Interviewer: The target is a bacterial Immunity MXAN-0049 protein domain-containing protein.

Target sequence: MNFYLIGSLEGFNDLRFPNVEDWQNCMGHAEGLLKQWNPPEMEYIWKKSNRHKHFDLSQFCNPLLTISDKALSILENILIKNGEILDIKSPKGFYFFHCTNIIDALIEKESDIVWLDKERGWVSCINKFVLDKNKIQEQTIFRLPNVNCRYTFYGEEFKNLVLKHHLQGIHFDRYETIIIK

Starting nanobody, numbered sequentially along the chain: EVQLVESGGGVVQPGGSLRLSCAASGFTISGKLMYWYRQAAGIERELIASILSDDSTYYVDSVKGRFTISRDNSENTMYLQMNSLRAEDTGLYYCAKRREGGYGPDLGLEERFYWGQGTLVTVSS

Co-folded model of the target and the binder:
């Protein structure tokens, strides 16, 4: 079994929050955002989109995964088991997926963690993840608890659906090393 | 109040055609993500077609090339044109619309959507 981190591909016209504080307020909510969600008006990063493709998936608003109508139609059953679908007021045809499936799977002593402040538990980045197979072998999409919700892991079923249906906008070839036990 | 009413089901021989309708009220179908599902006996509902906010369409492999989803915004009605019907297409056909406001993992498929009552399609010789 394999898990992947995803990244946004260049060449697409991603969506952003006009007010960065609204995006920052989405971080760290392991319990979810749904009960207090006010659908935002998003803006395209590029006002002239003649050089940029429309995406089906975008990691630009991580920890929110931005998904198109097409992506939602294909992925909804696997996504909803692992989090929530949140509305976007504008533009039409996009939604957010927010993973709320928190699994304490990281084996810290075998992982390569770069700390901002180890005493406070603040992580700068993780270059190598060593994940506990027993905790994730039944999982399809999950997040780690202790890294400001920056790392969502996607399993083979997700990757296979993305590739089979040619969903555009992300890649599975992040630089981080992932070792499962 | 959102309501969906399917019609157009019936008995047809293999190779035949049917056109299903989904009349919507309580919302405007223009620009909405909407779906057709079907349910064969003893099986959970399966997605078969979607019409996206920009009117582009998605089909599962088993119906691609045979079924066409469309909508008429002036009639507030979605359609499913089914051609080259096969025995395995027999089932109860539902139209569906996602509930607004988002939803999480505590809601099952049937609670996440507005559903019609279904219309029965029987393909038999």
């Amino acid at each position: 079994m394999n898990f992947y981190l995803i990244g946004s591909l260049e060449g697409f016209n991603d969506l952003r929050f006009p007010n960065v504080e609204d995006w920052q307020n989405c971080m760290g909510h392991a319990e979810g955002l749904l009960k207090q969600w006010n659908p935002p008006e998003m803006e395209y990063i590029w006002k002239k989109s003649n050089r940029h493709k429309h995406f089906d998936l975008s990691q630009f608003c991580n920890p929110l995964l931005t998904i198109s109508d097409k992506a939602l139609s294909i992925l909804e059953n696997i996504l909803i088991k692992n989090g929530e679908i949140l509305d976007i007021k504008s533009p039409k045809g996009f939604y957010f997926f927010h993973c709320t499936n928190i699994i304490d799977a990281l084996i810290e002593k075998e992982s390569d963690i770069v700390w901002l402040d180890k005493e406070r538990g603040w992580v700068s980045c993780i270059n190598k993840f060593v994940l506990d197979k027993n905790k994730i072998q039944e999982q399809t999409i999950f997040r780690l608890p202790n890294v400001n919700c920056r790392y969502t892991f996607y399993g083979e079923e997700f990757k296979n659906l993305v590739l089979k249906h040619h969903l555009q906008g992300i890649h599975f070839d992040r630089y981080e090393t992932i070792i499962i036990k | 109040e959102v309501q969906l009413v399917e019609s157009g089901g019936g008995v047809v021989q293999p190779g035949g055609s049917l056109r299903l309708s989904c009349a919507a009220s309580g919302f405007t179908i223009s620009g909405k993500l909407m779906y057709w599902y079907r349910q064969a006996a003893g099986i959970e509902r399966e997605l078969i077609a979607s019409i996206l906010s920009d009117d582009s369409t998605y089909y599962v492999d088993s119906v691609k090339g045979r079924f066409t989803i469309s909508r008429d915004n002036s009639e507030n009605t979605m359609y499913l044109q089914m051609n080259s019907l096969r025995a395995e297409d027999t089932g109860l056909y539902y139209c569906a619309k996602r509930r607004e406001g988002g939803y999480g993992p505590d809601l099952g498929l049937e609670e996440r959507f507005y559903w019609g009552q279904g219309t029965l399609v029987t393909v038999s010789s």

Designer: Every structure and binding effect here is computed rather than measured.

Interviewer: Were the binder to carry E100P, in CDR3, how would it fare against the starting design?

Designer: The start, our baseline, has no reliable modelled position on the target, so the contacts of its residues are unknown. The mutant is predicted to be on par with it and is no easier to place. Trading a negative charge for a rigid ring brings no evident benefit, so E100 stays.

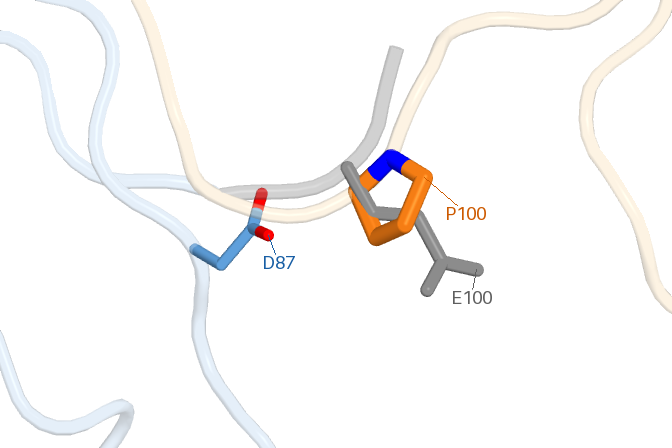
Binder edit E100P is shown near target D87, with the old side chain gray, the new one orange and the target's residues blue. Each close-up shows one of several predicted models, with close polar atoms joined by dashes; a bond that most other predictions lack is treated as absent in the text.

Interviewer: P105Y puts an aromatic side chain into CDR3. Gain, loss, or wash?

Designer: A predicted loss, with the binding mode still unresolved. Proline restricts the backbone, so tyrosine may loosen a useful loop shape.

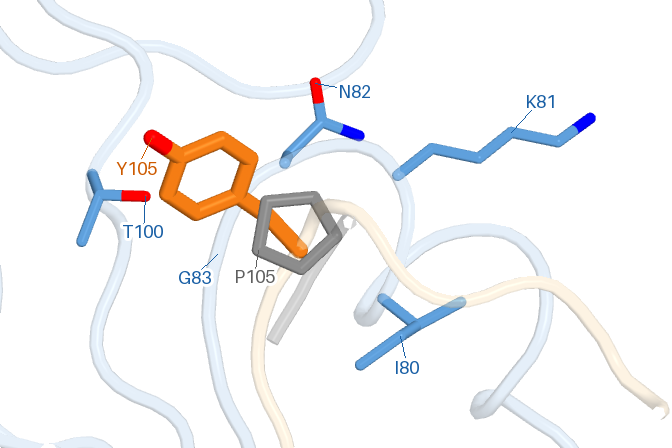
Binder edit P105Y is shown with target I80, K81, N82, G83 and T100.

Interviewer: What does G101D, also in CDR3, do to affinity?

Designer: It is expected to lower it. There are no dependable contacts to explain why, though aspartate adds charge and bulk where glycine allows a tight turn or close approach.

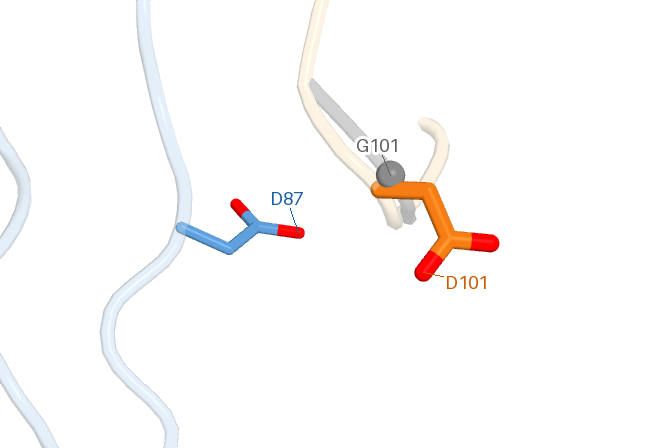
Binder edit G101D is shown with target D87.

Interviewer: How would you characterise P105L, which gives that CDR3 position a branched hydrophobic side chain?

Designer: Impaired binding, by prediction, and again no settled placement. Leucine keeps the position nonpolar, so perhaps it is proline's shape that matters.

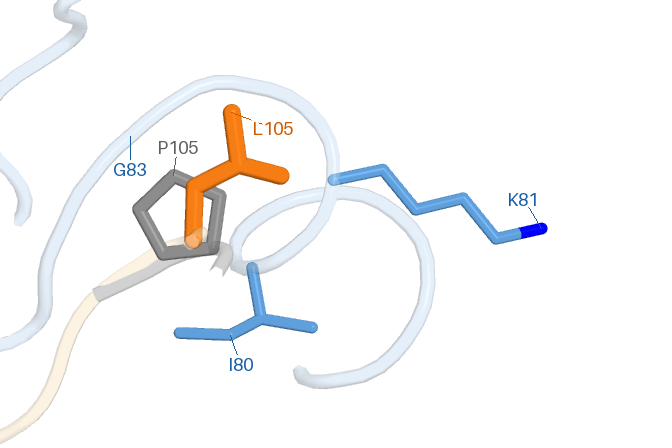
Binder edit P105L appears beside target I80, K81 and G83.

Interviewer: How would the binder fare with L52K, in CDR2?

Designer: It is predicted to do worse than the baseline. Lysine replaces a hydrophobic side chain with a long, charged one, but the complex is too uncertain to show why that hurts.

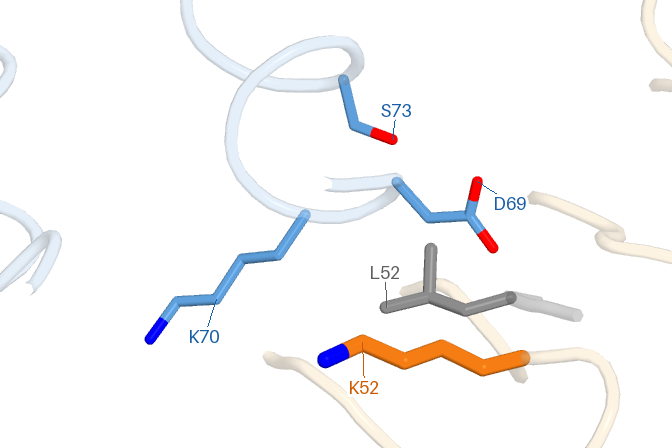
Binder edit L52K is shown with target D69, K70 and S73.

Interviewer: Is R98W, near the start of CDR3, a gain, a loss, or a wash?

Designer: A computed loss. Either removing the positive charge or adding a bulky ring could be responsible, and without a trustworthy structure I can't separate them.

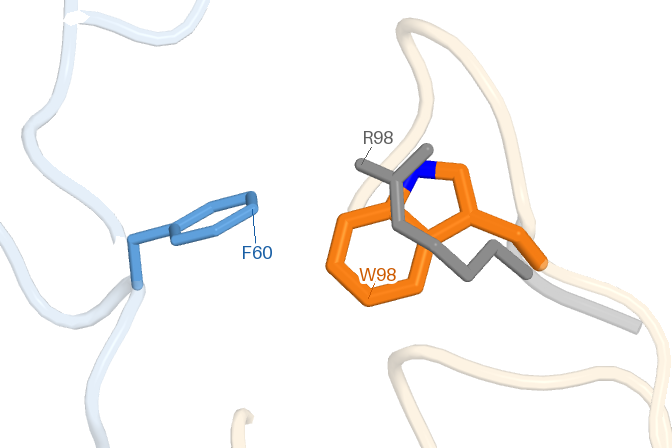
Binder edit R98W is shown with target F60, with the old binder laid onto the new pose.

Interviewer: What happens to affinity with R112L, toward the other end of CDR3?

Designer: Predicted affinity falls. Leucine lacks arginine's reach, charge and hydrogen bonding, although this mutant's uncertain placement leaves the cause open.

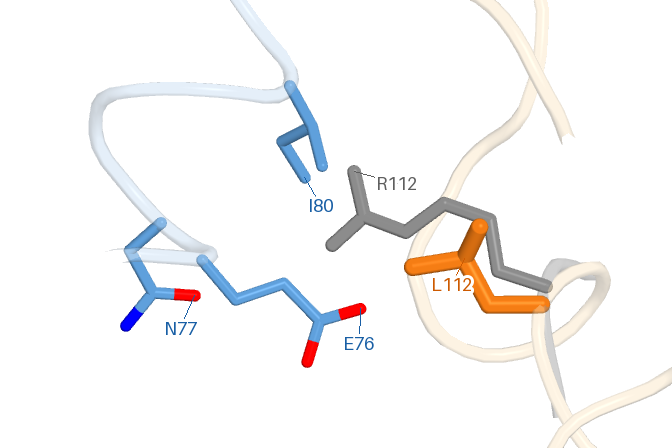
Binder edit R112L appears with target E76, N77 and I80.

Interviewer: Characterise the outcome of P105D, which adds a negative charge to CDR3.

Designer: Binding is modelled as impaired, still with no clear docking, so the start remains the baseline. Aromatic, aliphatic and acidic replacements all do worse, suggesting that the shared problem is losing proline.

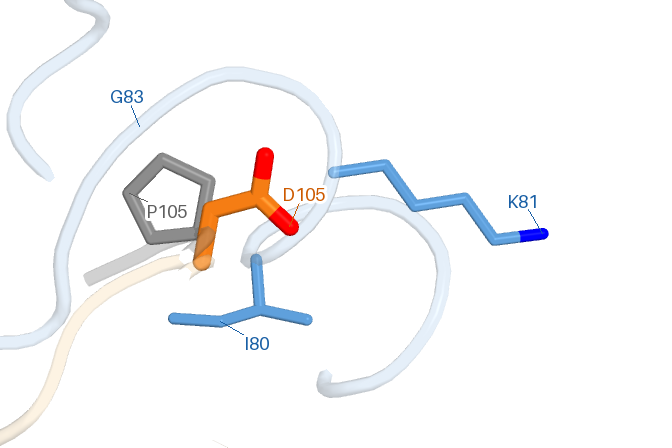
Binder edit P105D is shown with target I80, K81 and G83.

Interviewer: Were the binder to carry Y35W, in CDR1, how would it compare?

Designer: Y35 has no contacts I can assign. The mutant is predicted to bind far better, and it becomes the baseline. It now takes a defined position, with W35 resting against target L72 and hydrogen bonding to target S73, both in a helix. Tryptophan offers a broad nonpolar face and a ring NH, which plausibly suits a leucine next to a serine hydroxyl.

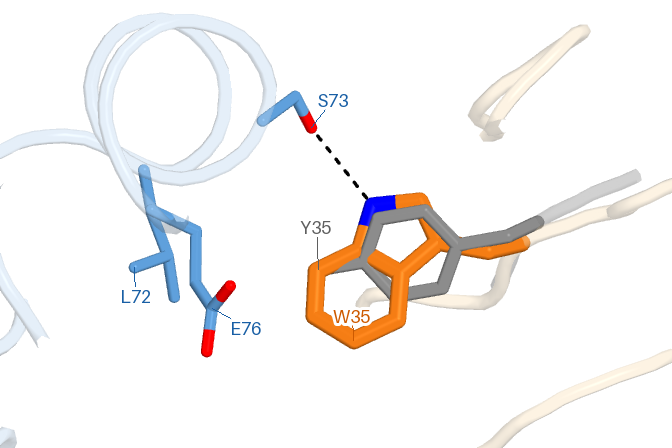
Binder edit Y35W is shown with target L72, S73 and E76.

Interviewer: With W35 in place, is E100P in CDR3 a gain, a loss, or a wash?

Designer: E100 sits close to target D87, two negative charges that might repel. The prediction is a large loss, and the mutant no longer docks convincingly. The contacts don't explain that, though proline may force an unsuitable bend in the loop. An edit that looks neutral in a poorly placed binder can be costly once there is an interface to disturb.

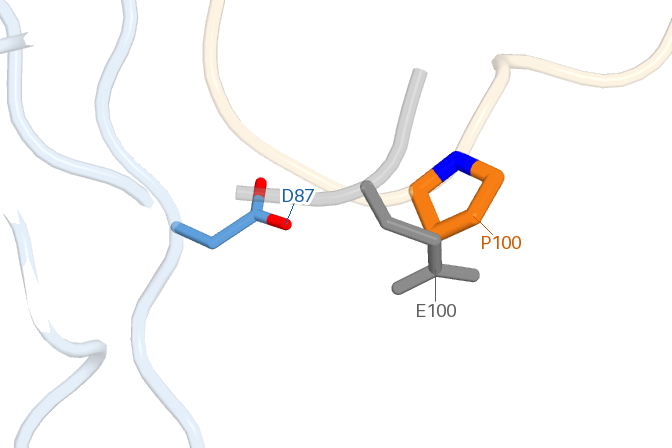
Binder edit E100P is shown beside target D87.

Interviewer: What does G102A, in CDR3, do to affinity?

Designer: G102 only grazes target L34, I85, L86 and D87. Alanine lowers predicted affinity sharply and leaves the binding mode uncertain. There may be no room for even a methyl group, or the loop may need backbone angles that favor glycine.

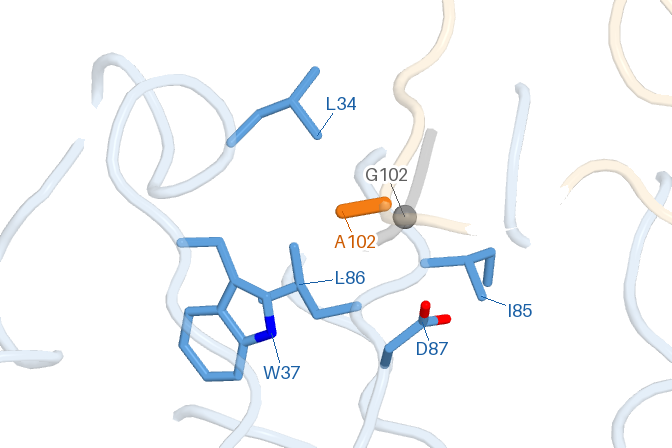
Binder edit G102A appears among target L34, W37, I85, L86 and D87.

Interviewer: How would you characterise L52K on this baseline?

Designer: L52, in CDR2, lies against target D69 and K70. Binding is predicted to be severely impaired, and no reliable arrangement remains. Although lysine could in principle pair with D69, it would also bring a positive charge near K70. The site seems to prefer leucine's nonpolar packing, since even charged target residues offer carbon surface.

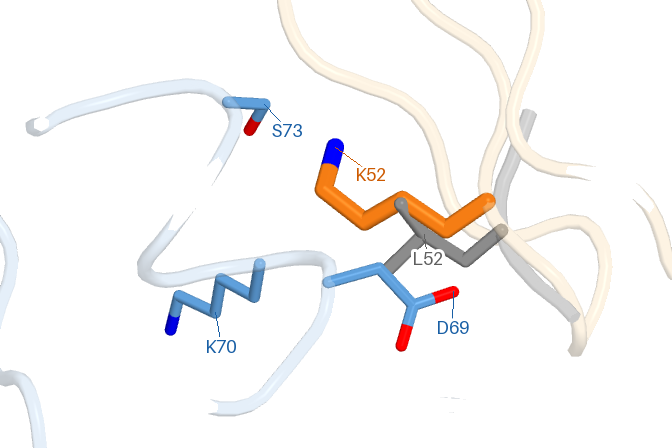
Binder edit L52K appears beside target D69, K70 and S73.

Interviewer: How would W35M, in CDR1, fare against the baseline?

Designer: W35 packs against target L72 and hydrogen bonds to target S73. Methionine is predicted to do worse, so W35 stays. M35 makes no lasting contact, and other interactions go too: binder L33 against target Y95, the hydrogen bond from binder S50 to target S73, and the backbone bond between binder G101 and target D87. I infer that the rigid indole helps seat all three CDRs.

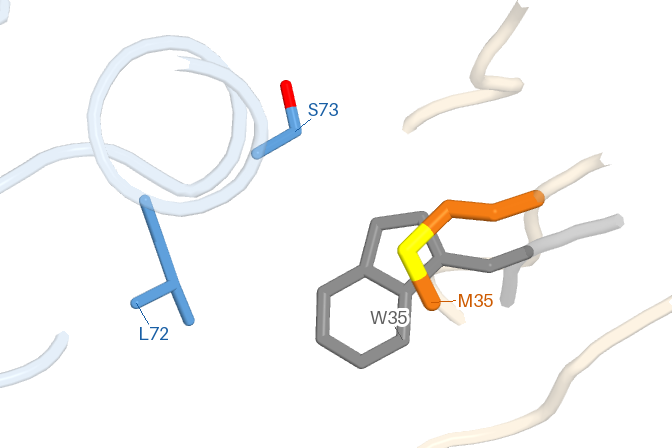
Binder edit W35M is shown with target L72 and S73.

Interviewer: Quick check on R99P, in CDR3: gain, loss, or wash?

Designer: R99 makes only glancing contact with target D87. The edit is a large predicted gain and joins Y35W in the baseline. P99 also just brushes D87, but its neighbour R98 gains a hydrogen bond to target Y95. Proline probably holds the loop in a shape that presents R98 well. That benefit is specific to the position, since proline one residue along gives none.

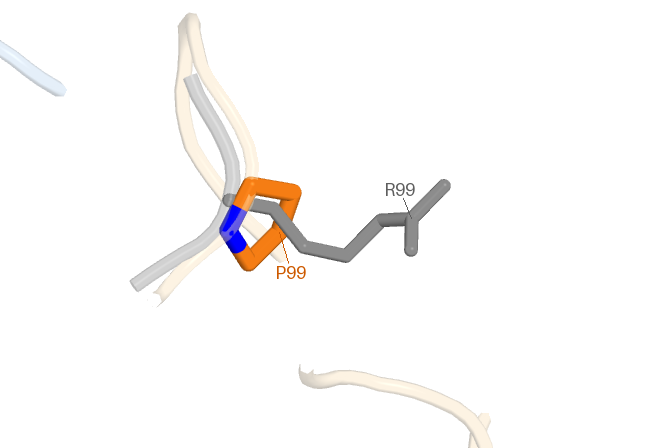
Binder edit R99P is shown with no target residue close enough to be drawn.

Interviewer: What does R98N do to the binder's affinity?

Designer: In CDR3, R98 forms a salt bridge with target D87, and both lies against and hydrogen bonds to target Y95. Asparagine is expected to lower affinity greatly, and the mutant can't be placed with confidence. Being short and neutral, it cannot make the salt bridge and probably can't span both partners.

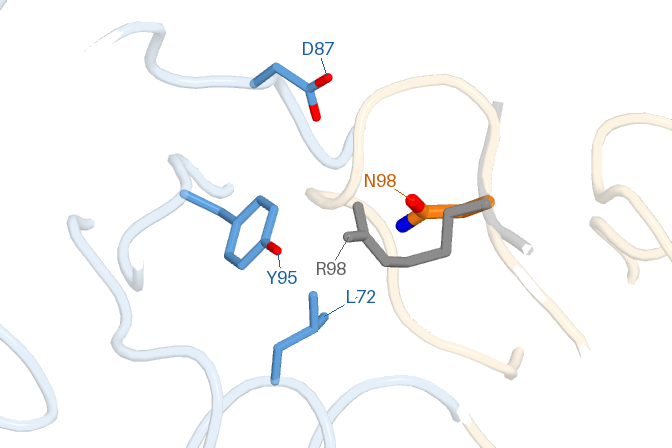
Binder edit R98N is shown with target L72, D87 and Y95, with the mutant laid onto the earlier design's pose.

Interviewer: Characterise the binding outcome of G101K, in CDR3.

Designer: G101 hydrogen bonds through its backbone to target D87, including a bond to that residue's own backbone. Predicted binding is strongly impaired. Yet K101 keeps the bond between backbones, packs against target L34 and W37, and hydrogen bonds to the backbone of target L34 and K35. The other bond to D87 is gone, but the contacts don't readily explain so large a drop. Since aspartate also does worse here in the starting design, the loop may depend on glycine's small size or flexibility.

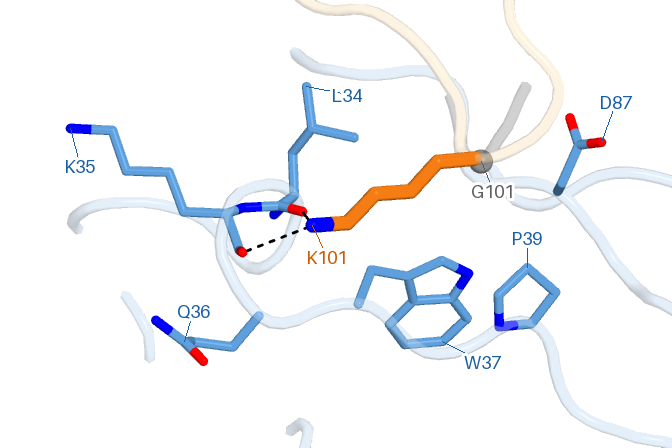
Binder edit G101K is shown with target L34, K35, Q36, W37, P39 and D87.

Interviewer: Were the binder to carry Y103W, in CDR3, how would it fare?

Designer: Y103 nestles against target E76, I80 and I85, hydrogen bonds to E76, and pairs its backbone with that of I85. The mutant is predicted to be far worse than the baseline, with no dependable binding mode. Tryptophan lacks tyrosine's hydroxyl, and its wider ring may not fit between the target's helix and strand.

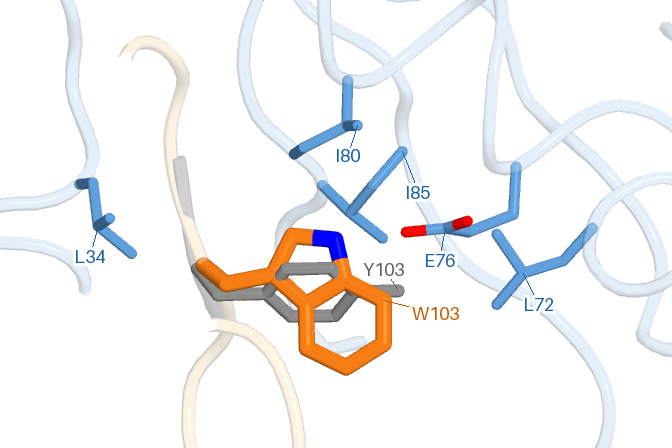
Binder edit Y103W appears with target L34, L72, E76, I80 and I85.

Interviewer: Which design ranks best overall?

Designer: Y35W+R99P, which has a confidently modelled interface and is predicted to bind far better than the start.

Its sequence is: EVQLVESGGGVVQPGGSLRLSCAASGFTISGKLMWWYRQAAGIERELIASILSDDSTYYVDSVKGRFTISRDNSENTMYLQMNSLRAEDTGLYYCAKRPEGGYGPDLGLEERFYWGQGTLVTVSS

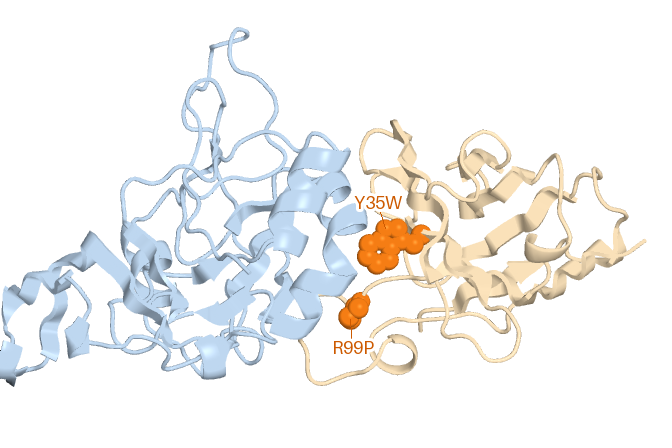
The whole final complex is shown with the target pale blue, the binder pale orange and the side chains changed by Y35W+R99P as orange spheres.

Interviewer: What does this target want from a binder?

Designer: Along the target's helix from D69 to S73, the predictions favor hydrophobic packing supported by hydrogen bonds. That means tryptophan at binder position 35 and leucine at 52. Binder L33, S50 and S53 add contacts there, while binder Y58 meets target I74 and H165, and binder D61 pairs with target K164, though no mutant tests those positions.

In CDR3, they favor a long, positive arginine at 98 for target D87 and Y95, proline at 99, and tyrosine at 103 for target E76, I80 and I85. They also favor keeping E100 and the glycines at 101 and 102. Binder P105 rests on target G83, and binder R112 forms a salt bridge with target E76. Both look worth keeping, although their replacements are compared only in the starting design.

The predictions argue against adding side chains at those glycines, placing proline at 100, putting lysine at 52 or enlarging the ring at 103. Here, preserving the loop's shape appears to matter more than adding contacts.